# Shaping a nanobody against an archaeal nucleotidyltransferase domain protein

Our target is a nucleotidyltransferase domain protein from Archaea: MFVVAVAYVKTIAQFKDRLVKEFEDWIESIVLYGSVAKNKTHRNSDIDILLVTRDNDKRLYDKISKIRTKIDLENNTLTSLVHMSSEELERYIKLGSPFVKSVAEEGVILYDSGIFKKFRESLVIKG

Here is the starting nanobody, numbered sequentially along its chain: QVQLVESGGGLVQAGGSLRLSCAASGSNFILQEMGWYRQAPGKQREVVATSLLARFINYADSVKGRFTISRDNDKNTVDLQMNNLKPEDTADYYCRATDYSDPEREYDYWGQGTQVTVSS

This is the structural model for those sequences.
Amino acid sequence: MFVVAVAYVKTIAQFKDRLVKEFEDWIESIVLYGSVAKNKTHRNSDIDILLVTRDNDKRLYDKISKIRTKIDLENNTLTSLVHMSSEELERYIKLGSPFVKSVAEEGVILYDSGIFKKFRESLVIKG
Amino acid sequence: QVQLVESGGGLVQAGGSLRLSCAASGSNFILQEMGWYRQAPGKQREVVATSLLARFINYADSVKGRFTISRDNDKNTVDLQMNNLKPEDTADYYCRATDYSDPEREYDYWGQGTQVTVSS
């Protein structure tokens, strides 16, 4: 049994399900990255999530941040949330952001409107 | 609700190979723990291989190096590639999915199974 891995998956699944259920019209993509996505997890590894949204509505982000904190407390996990709008994502893609490229190449797409999958596919074709 | 349908079982000679496939219906596939289990006649059902996030993979000692679990998150399938089959691999093989998204309970879903017979 992967006791540590199960706690991570519980947090990720509960967080993703709550976000999609409550904020579907606002969320464009949820992508897991970092050590958990790459199977390099240590006992105290963060869950690293990129949240891509339609815009930068602070009120909605604050609600999501509270949900993250509650689920982390319940499962004894720590989630690091990086947020950007779809417009900001497209800008970072055009600029060749190493961070966004790394997330696209190595991340696990948990939810996507199509914007992130399209970007990932463009990286495979160029190789 | 998650429905699981296995395929790919059959009769094979010892040393041969088979590929089992499990098609999952329903949402949240990528976050489900997927597994293959087997039950030989007169024996208890045992774990063969499990996959969580396609990265946390575990195999029974008896199949390590011979079997490979893999998943296709676009098609919602989990496969078991079985190489160098032995008569003791003869069993009914079952697909299992465990959903952890409900904070109050875990849900287990099982397929109907597919028969694998390895003759010597």

All the structures and effects that follow are predictions from a model, untested by experiment.

## CDR2 and the neighbouring loops

We begin with the nanobody mutant E33L/R55G. The modelled interaction gets much stronger. In CDR1, Glu33 only grazes the target's Phe2, and Leu33 has no steady partner. In CDR2, Arg55 lies along the target's Ala37, Lys38 and Asn39, hydrogen bonding to the Ala37 backbone. Glycine gives all that up and bonds to Asn39 through its own backbone.

Meanwhile, the binder's Leu53 reaches target Leu32, and its Tyr100 gains a backbone hydrogen bond to target Gln14. Perhaps shedding a long, positive side chain beside Lys38 lets the loop settle, but we can't separate the two mutations. Together they become our working design.

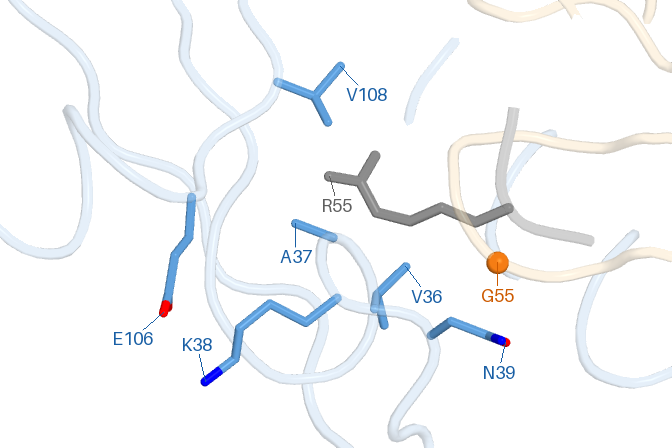
R55G beside target Ala37, Lys38 and Asn39, with the old side chain in gray, the new one in orange and the target's residues in blue. Dashes in these pictures mark polar contacts in a single prediction; only those that persist from model to model count as bonds in the text.

Now take T98R, in CDR3. The calculation disfavors it. Neither threonine nor arginine holds a steady contact with the target. Over in CDR2, Phe56 trades target Thr41 for Asn39, but that hardly explains the result. We keep Thr98.

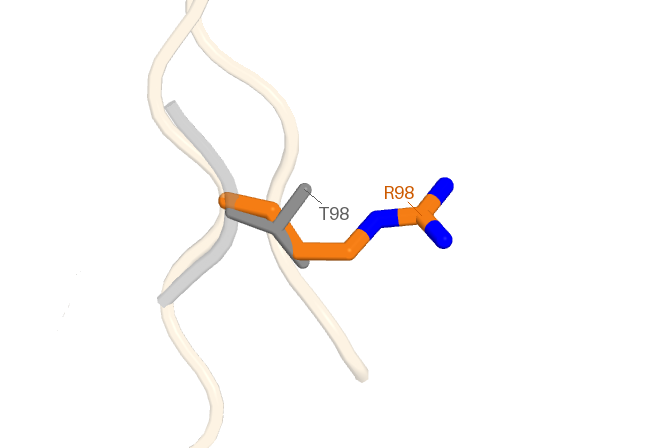
T98R, with no target residue close enough to be drawn.

Back in CDR2, the mutant T50M/A54V is predicted to improve binding. Met50 rests against the target's Phe2, as threonine does, while Val54 keeps alanine's light touch on target Ala37 and also brushes Val108.

Look at the neighbours, though. The binder's Leu33 and Leu52 now meet Phe2, and Leu52 also reaches target Val6. That fuller hydrophobic cover plausibly outweighs what slips away: binder Leu53, Tyr100 and Ser101 lose target Leu32, Val9 and Ala13, respectively. We carry both mutations forward.

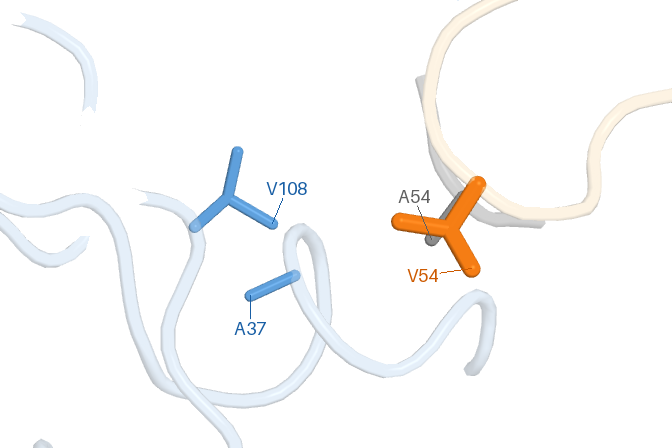
A54V, shown with target Ala37 and Val108.

## CDR3 near the target's Gln14 and Asp17

With F56L/S101Y we change both CDR2 and CDR3, and the modelled interaction gets much weaker. In the working design, Phe56 spans the target's Phe2, Ala5, Asn39 and Thr41, while Ser101 sits against target Asp17. The mutant can't be placed reliably, so we have no new contacts to read. Leucine may cover less than the ring does, or tyrosine may crowd the helix. We take neither.

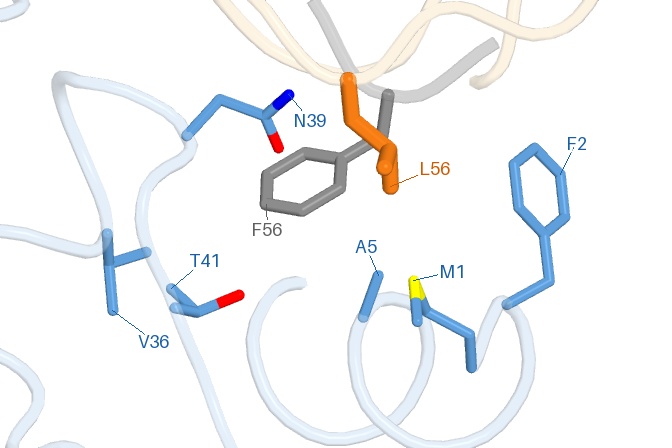
F56L among target Phe2, Ala5, Val36, Asn39 and Thr41.

What about S101L/P103F, both in CDR3? This pair is strongly disfavored by the calculation. Yet Leu101 keeps target Asp17 and adds Ala13, and Phe103 keeps proline's partner, target Gln14, and adds Ile71. So touching more of the target isn't enough. A greasy side chain beside an aspartate could be costly, as could losing proline's stiffness, but the contacts don't tell us. The working design stays.

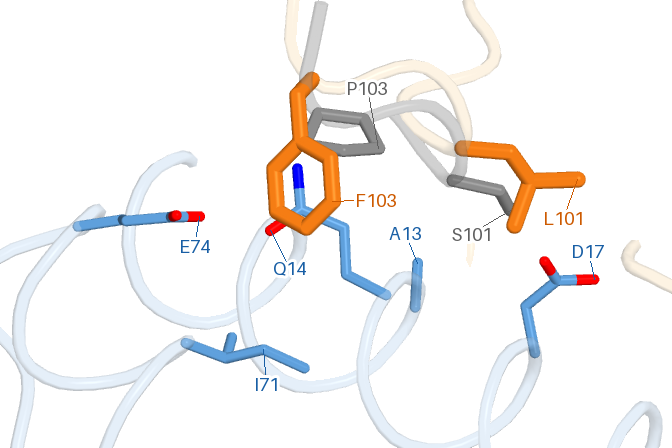
S101L/P103F, with target Ala13, Gln14, Asp17, Ile71 and Glu74.

P103A changes the proline alone, and it is predicted to impair binding. Where proline rests on the target's Gln14, alanine scarcely reaches it, and the binder's Phe56 also loses target Asn39. Proline may supply both a contact surface and a restrained loop shape, which would fit the previous mutant too. We keep it.

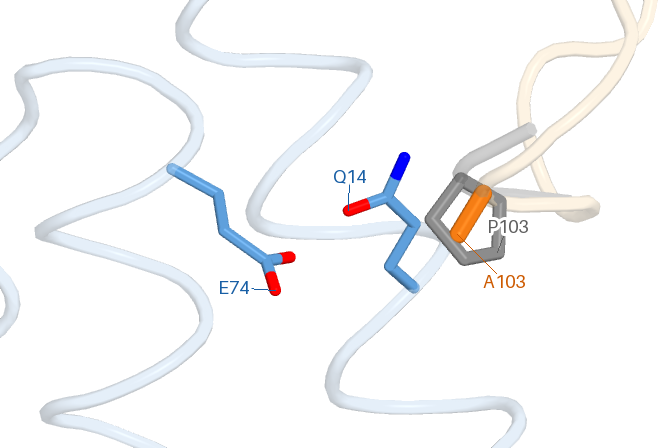
P103A, shown with target Gln14 and Glu74.

## The target's hydrophobic strand and N-terminal helix

Let's move to CDR1 and I30L, which swaps one isomer for another. The modelled interaction becomes far weaker. Ile30 lies on the target's Val108, and leucine reaches both Val108 and Leu110. But the binder's Leu31 then loses Leu110, and its Phe56 loses target Phe2. It looks as though moving the branch point takes a neighbour's place and disturbs the wider fit. Ile30 stays.

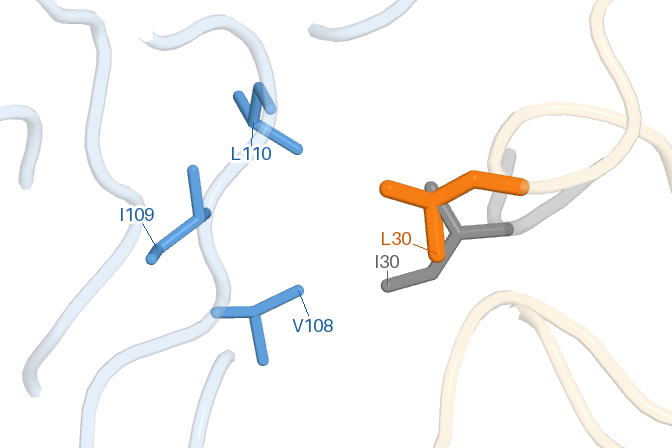
I30L beside target Val108, Ile109 and Leu110.

Next is Y100S in CDR3, which the calculation strongly disfavors. Tyr100 lies against Val6 and Lys10 on the target's helix, where a broad ring can cover both the valine and the hydrocarbon stem of the lysine. With serine, the model finds no dependable arrangement for the complex. Serine is probably too small for that job, so we retain tyrosine.

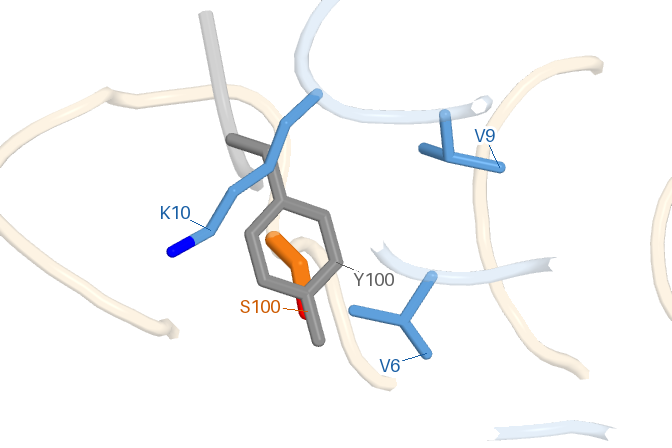
Y100S, with target Val6, Val9 and Lys10.

The mutant L33F/I57H pairs CDR1 with CDR2, and is predicted to impair binding severely. Both original residues are near the target's Phe2, Leu33 in steady contact and Ile57 only glancing it. The mutant's placement is too uncertain to interpret. Extra rings might overcrowd this corner, though we can't say which mutation is responsible. Both are dropped.

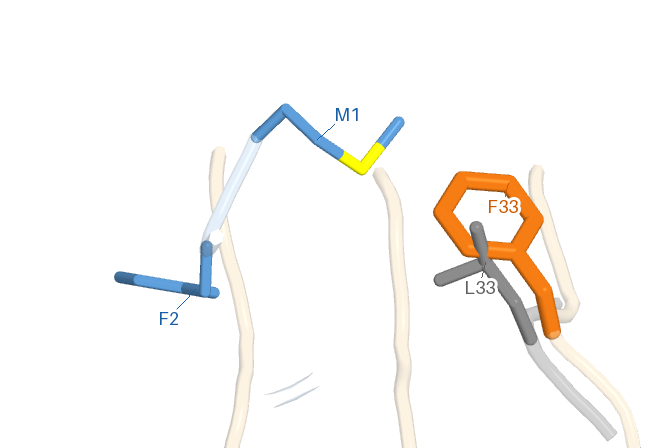
L33F beside target Met1 and Phe2.

Then we have L52F/Y100Q, and the modelled interaction is much weaker. The binder's Leu52 nestles among target Phe2, Ala5, Val6 and Val9, and Tyr100 continues that cover over Val6 and Lys10. Once both are changed, no trustworthy complex emerges. The ring at 52 may be too bulky, or glutamine a poor substitute for an aromatic face. We stay with the working design.

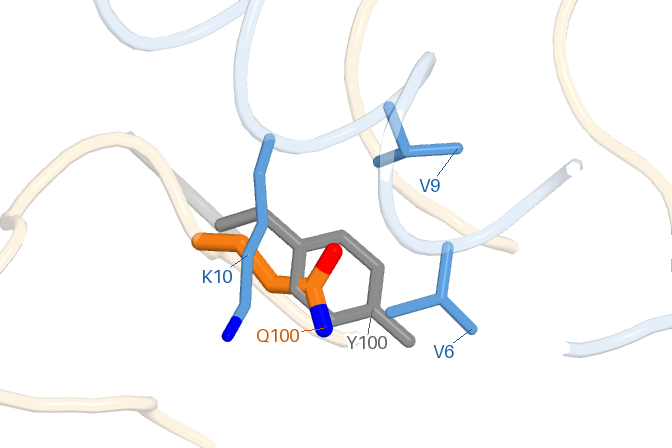
Y100Q, shown with target Val6, Val9 and Lys10.

Now consider L52F by itself. It is strongly disfavored by the calculation, so this mutation alone is enough to do damage. Of leucine's partners on the target, phenylalanine keeps only Val9. Binder Phe56 picks up target Tyr8 and Val36, and Tyr100 picks up Val9, but CDR1 pays: Ile30 loses target Val108, and Leu31 loses target Ile12 and Leu110. My reading is that the ring doesn't fit leucine's space and shifts the binder. Leu52 remains.

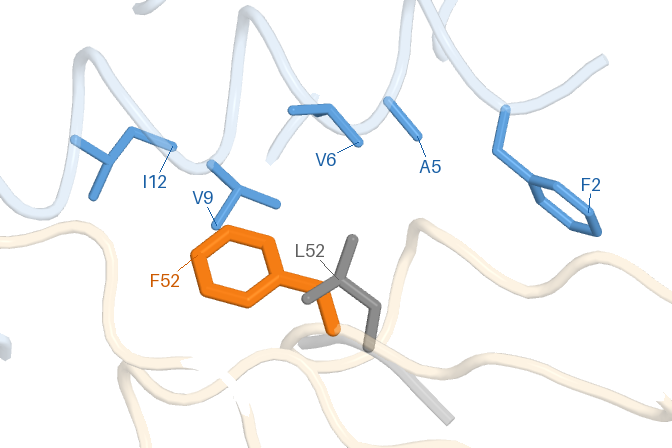
L52F, with target Phe2, Ala5, Val6, Val9 and Ile12.

For Y100W/E106Y, the prediction is sharply impaired binding. Both binder residues normally engage the target's Lys10: Tyr100 leans on it and on Val6, while Glu106 forms a salt bridge with its positive tip. Tyrosine can't supply that negative charge, and tryptophan needs more room. Either could matter, but the model can't position this mutant with any confidence. Neither mutation goes forward.

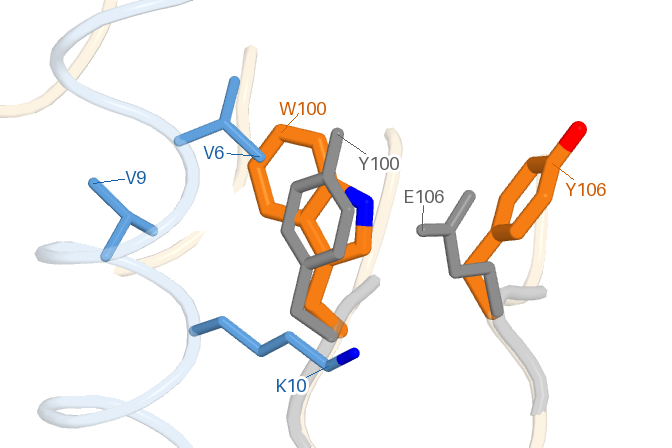
Y100W/E106Y, shown with target Val6, Val9 and Lys10.

## Around the target's Asp17, Asn39 and Phe2

Let's return to position 101 with S101T. The modelled interaction is essentially unchanged. Threonine sits against the target's Asp17 just as serine does, keeping a hydroxyl and adding a methyl group that finds no new partner. Either small polar residue seems acceptable here, and the working design keeps serine.

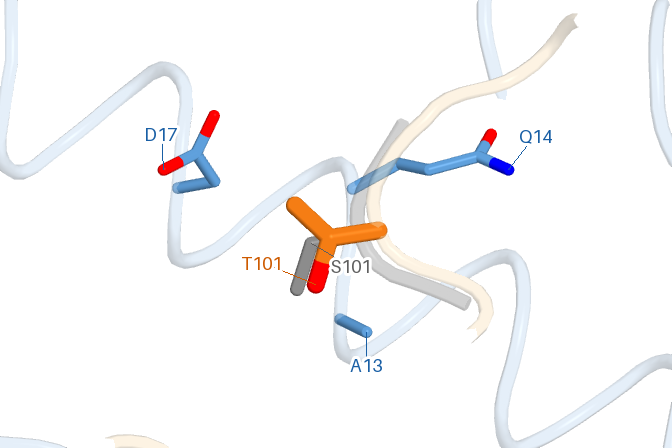
S101T beside target Ala13, Gln14 and Asp17.

In CDR2, G55N/N58W is neither favored nor disfavored by the calculation. Asn55 preserves the backbone hydrogen bond to the target's Asn39 and also leans against that residue. Trp58 touches target Phe2, as Asn58 already does. The extra bulk brings no net gain, although opposing effects could be cancelling. We leave the working design alone.

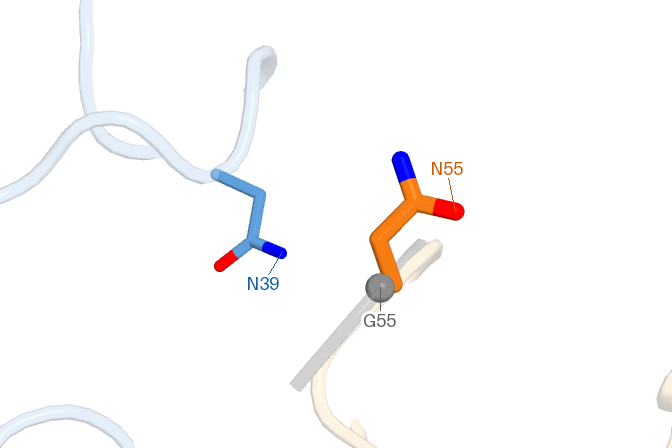
G55N next to target Asn39.

At the same positions, G55Q/N58F makes the modelled interaction weaker. Gln55 keeps the backbone bond to target Asn39, rests against it, and adds a hydrogen bond to the backbone of target Val36. Binder Ser101 also regains target Ala13. However, Phe58 only skims the target's Phe2, and the binder's Phe56 loses Asn39. Those losses may count for more than the new hydrogen bond, and we set this pair aside.

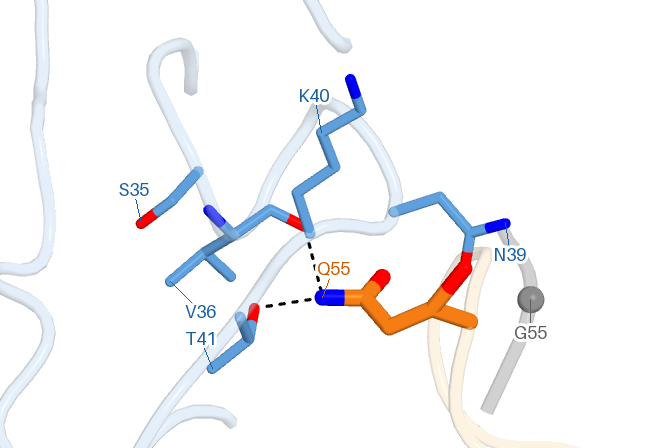
G55Q among target Ser35, Val36, Asn39, Lys40 and Thr41.

Consider M50L/S101L. The calculation heavily disfavors it. In the working design, Met50 meets the target's Phe2 and Ser101 meets its Asp17; for the mutant, we get no reliable geometry. Branched leucine may fit less easily than flexible methionine. Leu101 also appears in an earlier, strongly disfavored pair, which makes it a suspect, but we haven't seen it alone. Met50 and Ser101 stay.

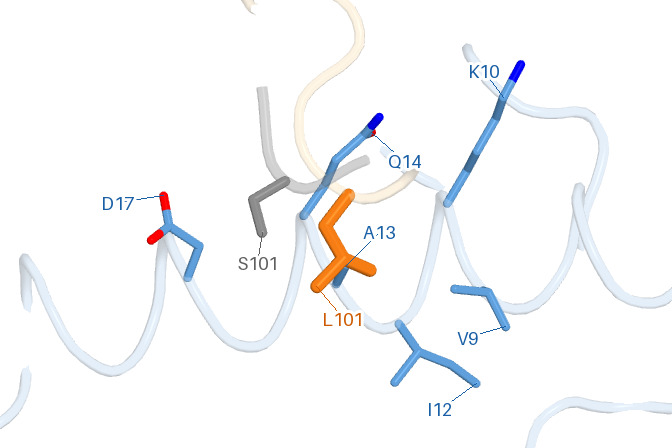
S101L laid onto the earlier design's pose, with target residues including Ala13, Gln14 and Asp17.

## CDR1 beside the contact surface

Q32Y puts an aromatic ring into CDR1, and is predicted to improve binding. Neither glutamine nor tyrosine makes a lasting contact with the target. The differences lie elsewhere: the binder's Leu53 recovers target Leu32, and its Ser101 recovers target Ala13. Tyrosine might support the loops from within the nanobody, but direct contacts don't explain the gain. This mutation joins the working design.

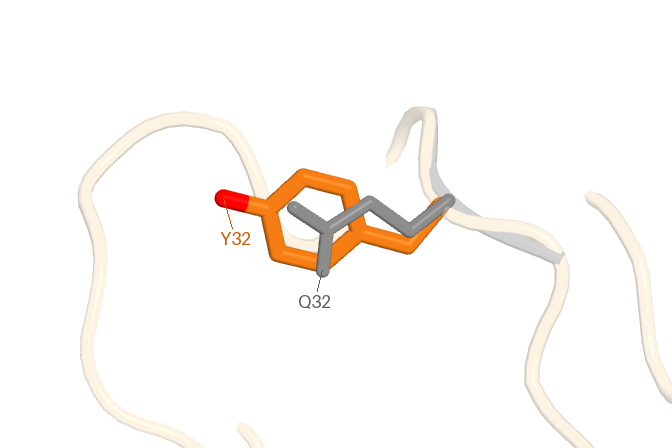
Q32Y, with no target residue near enough to appear.

## The whole interface

That gives us the best design overall, Q32Y/E33L/T50M/A54V/R55G. Its modelled interaction is much stronger than the starting nanobody's, and confidence in the predicted interface is moderate.

Here is its sequence: QVQLVESGGGLVQAGGSLRLSCAASGSNFILYLMGWYRQAPGKQREVVAMSLLVGFINYADSVKGRFTISRDNDKNTVDLQMNNLKPEDTADYYCRATDYSDPEREYDYWGQGTQVTVSS

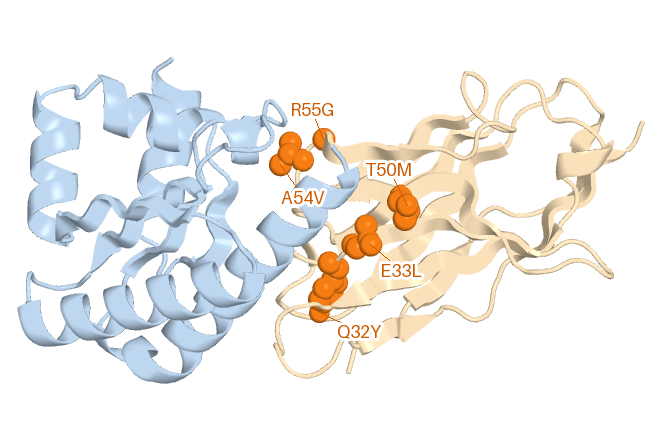
The whole final complex, with the target in pale blue, the binder in pale orange and the side chains that differ from the start as orange spheres.

So what does this target want from a binder? The predictions favor closely fitted hydrophobic side chains. On the binder, that means Leu52 against the target's N-terminal helix, Leu53 reaching the target's Val9 and Leu32, and Ile30 and Leu31 covering its strand at Val108 and Leu110. Binder Leu33, Met50 and aromatic Phe56 gather around target Phe2, while Gly55 reaches target Asn39 with backbone alone.

In CDR3, the predictions favor Tyr100 over the target's Val6 and Lys10, with acidic Glu106 pairing with that lysine. They also favor a small polar residue at 101, facing target Asp17, and proline at 103, facing target Gln14.

They argue against phenylalanine at binder position 52, leucine at 30, serine at 100, alanine at 103 and arginine at 98. Bulky residues at 101 look risky too, though that evidence comes only from paired mutations. Above all, they caution against adding a contact at the expense of one that a neighbour already makes.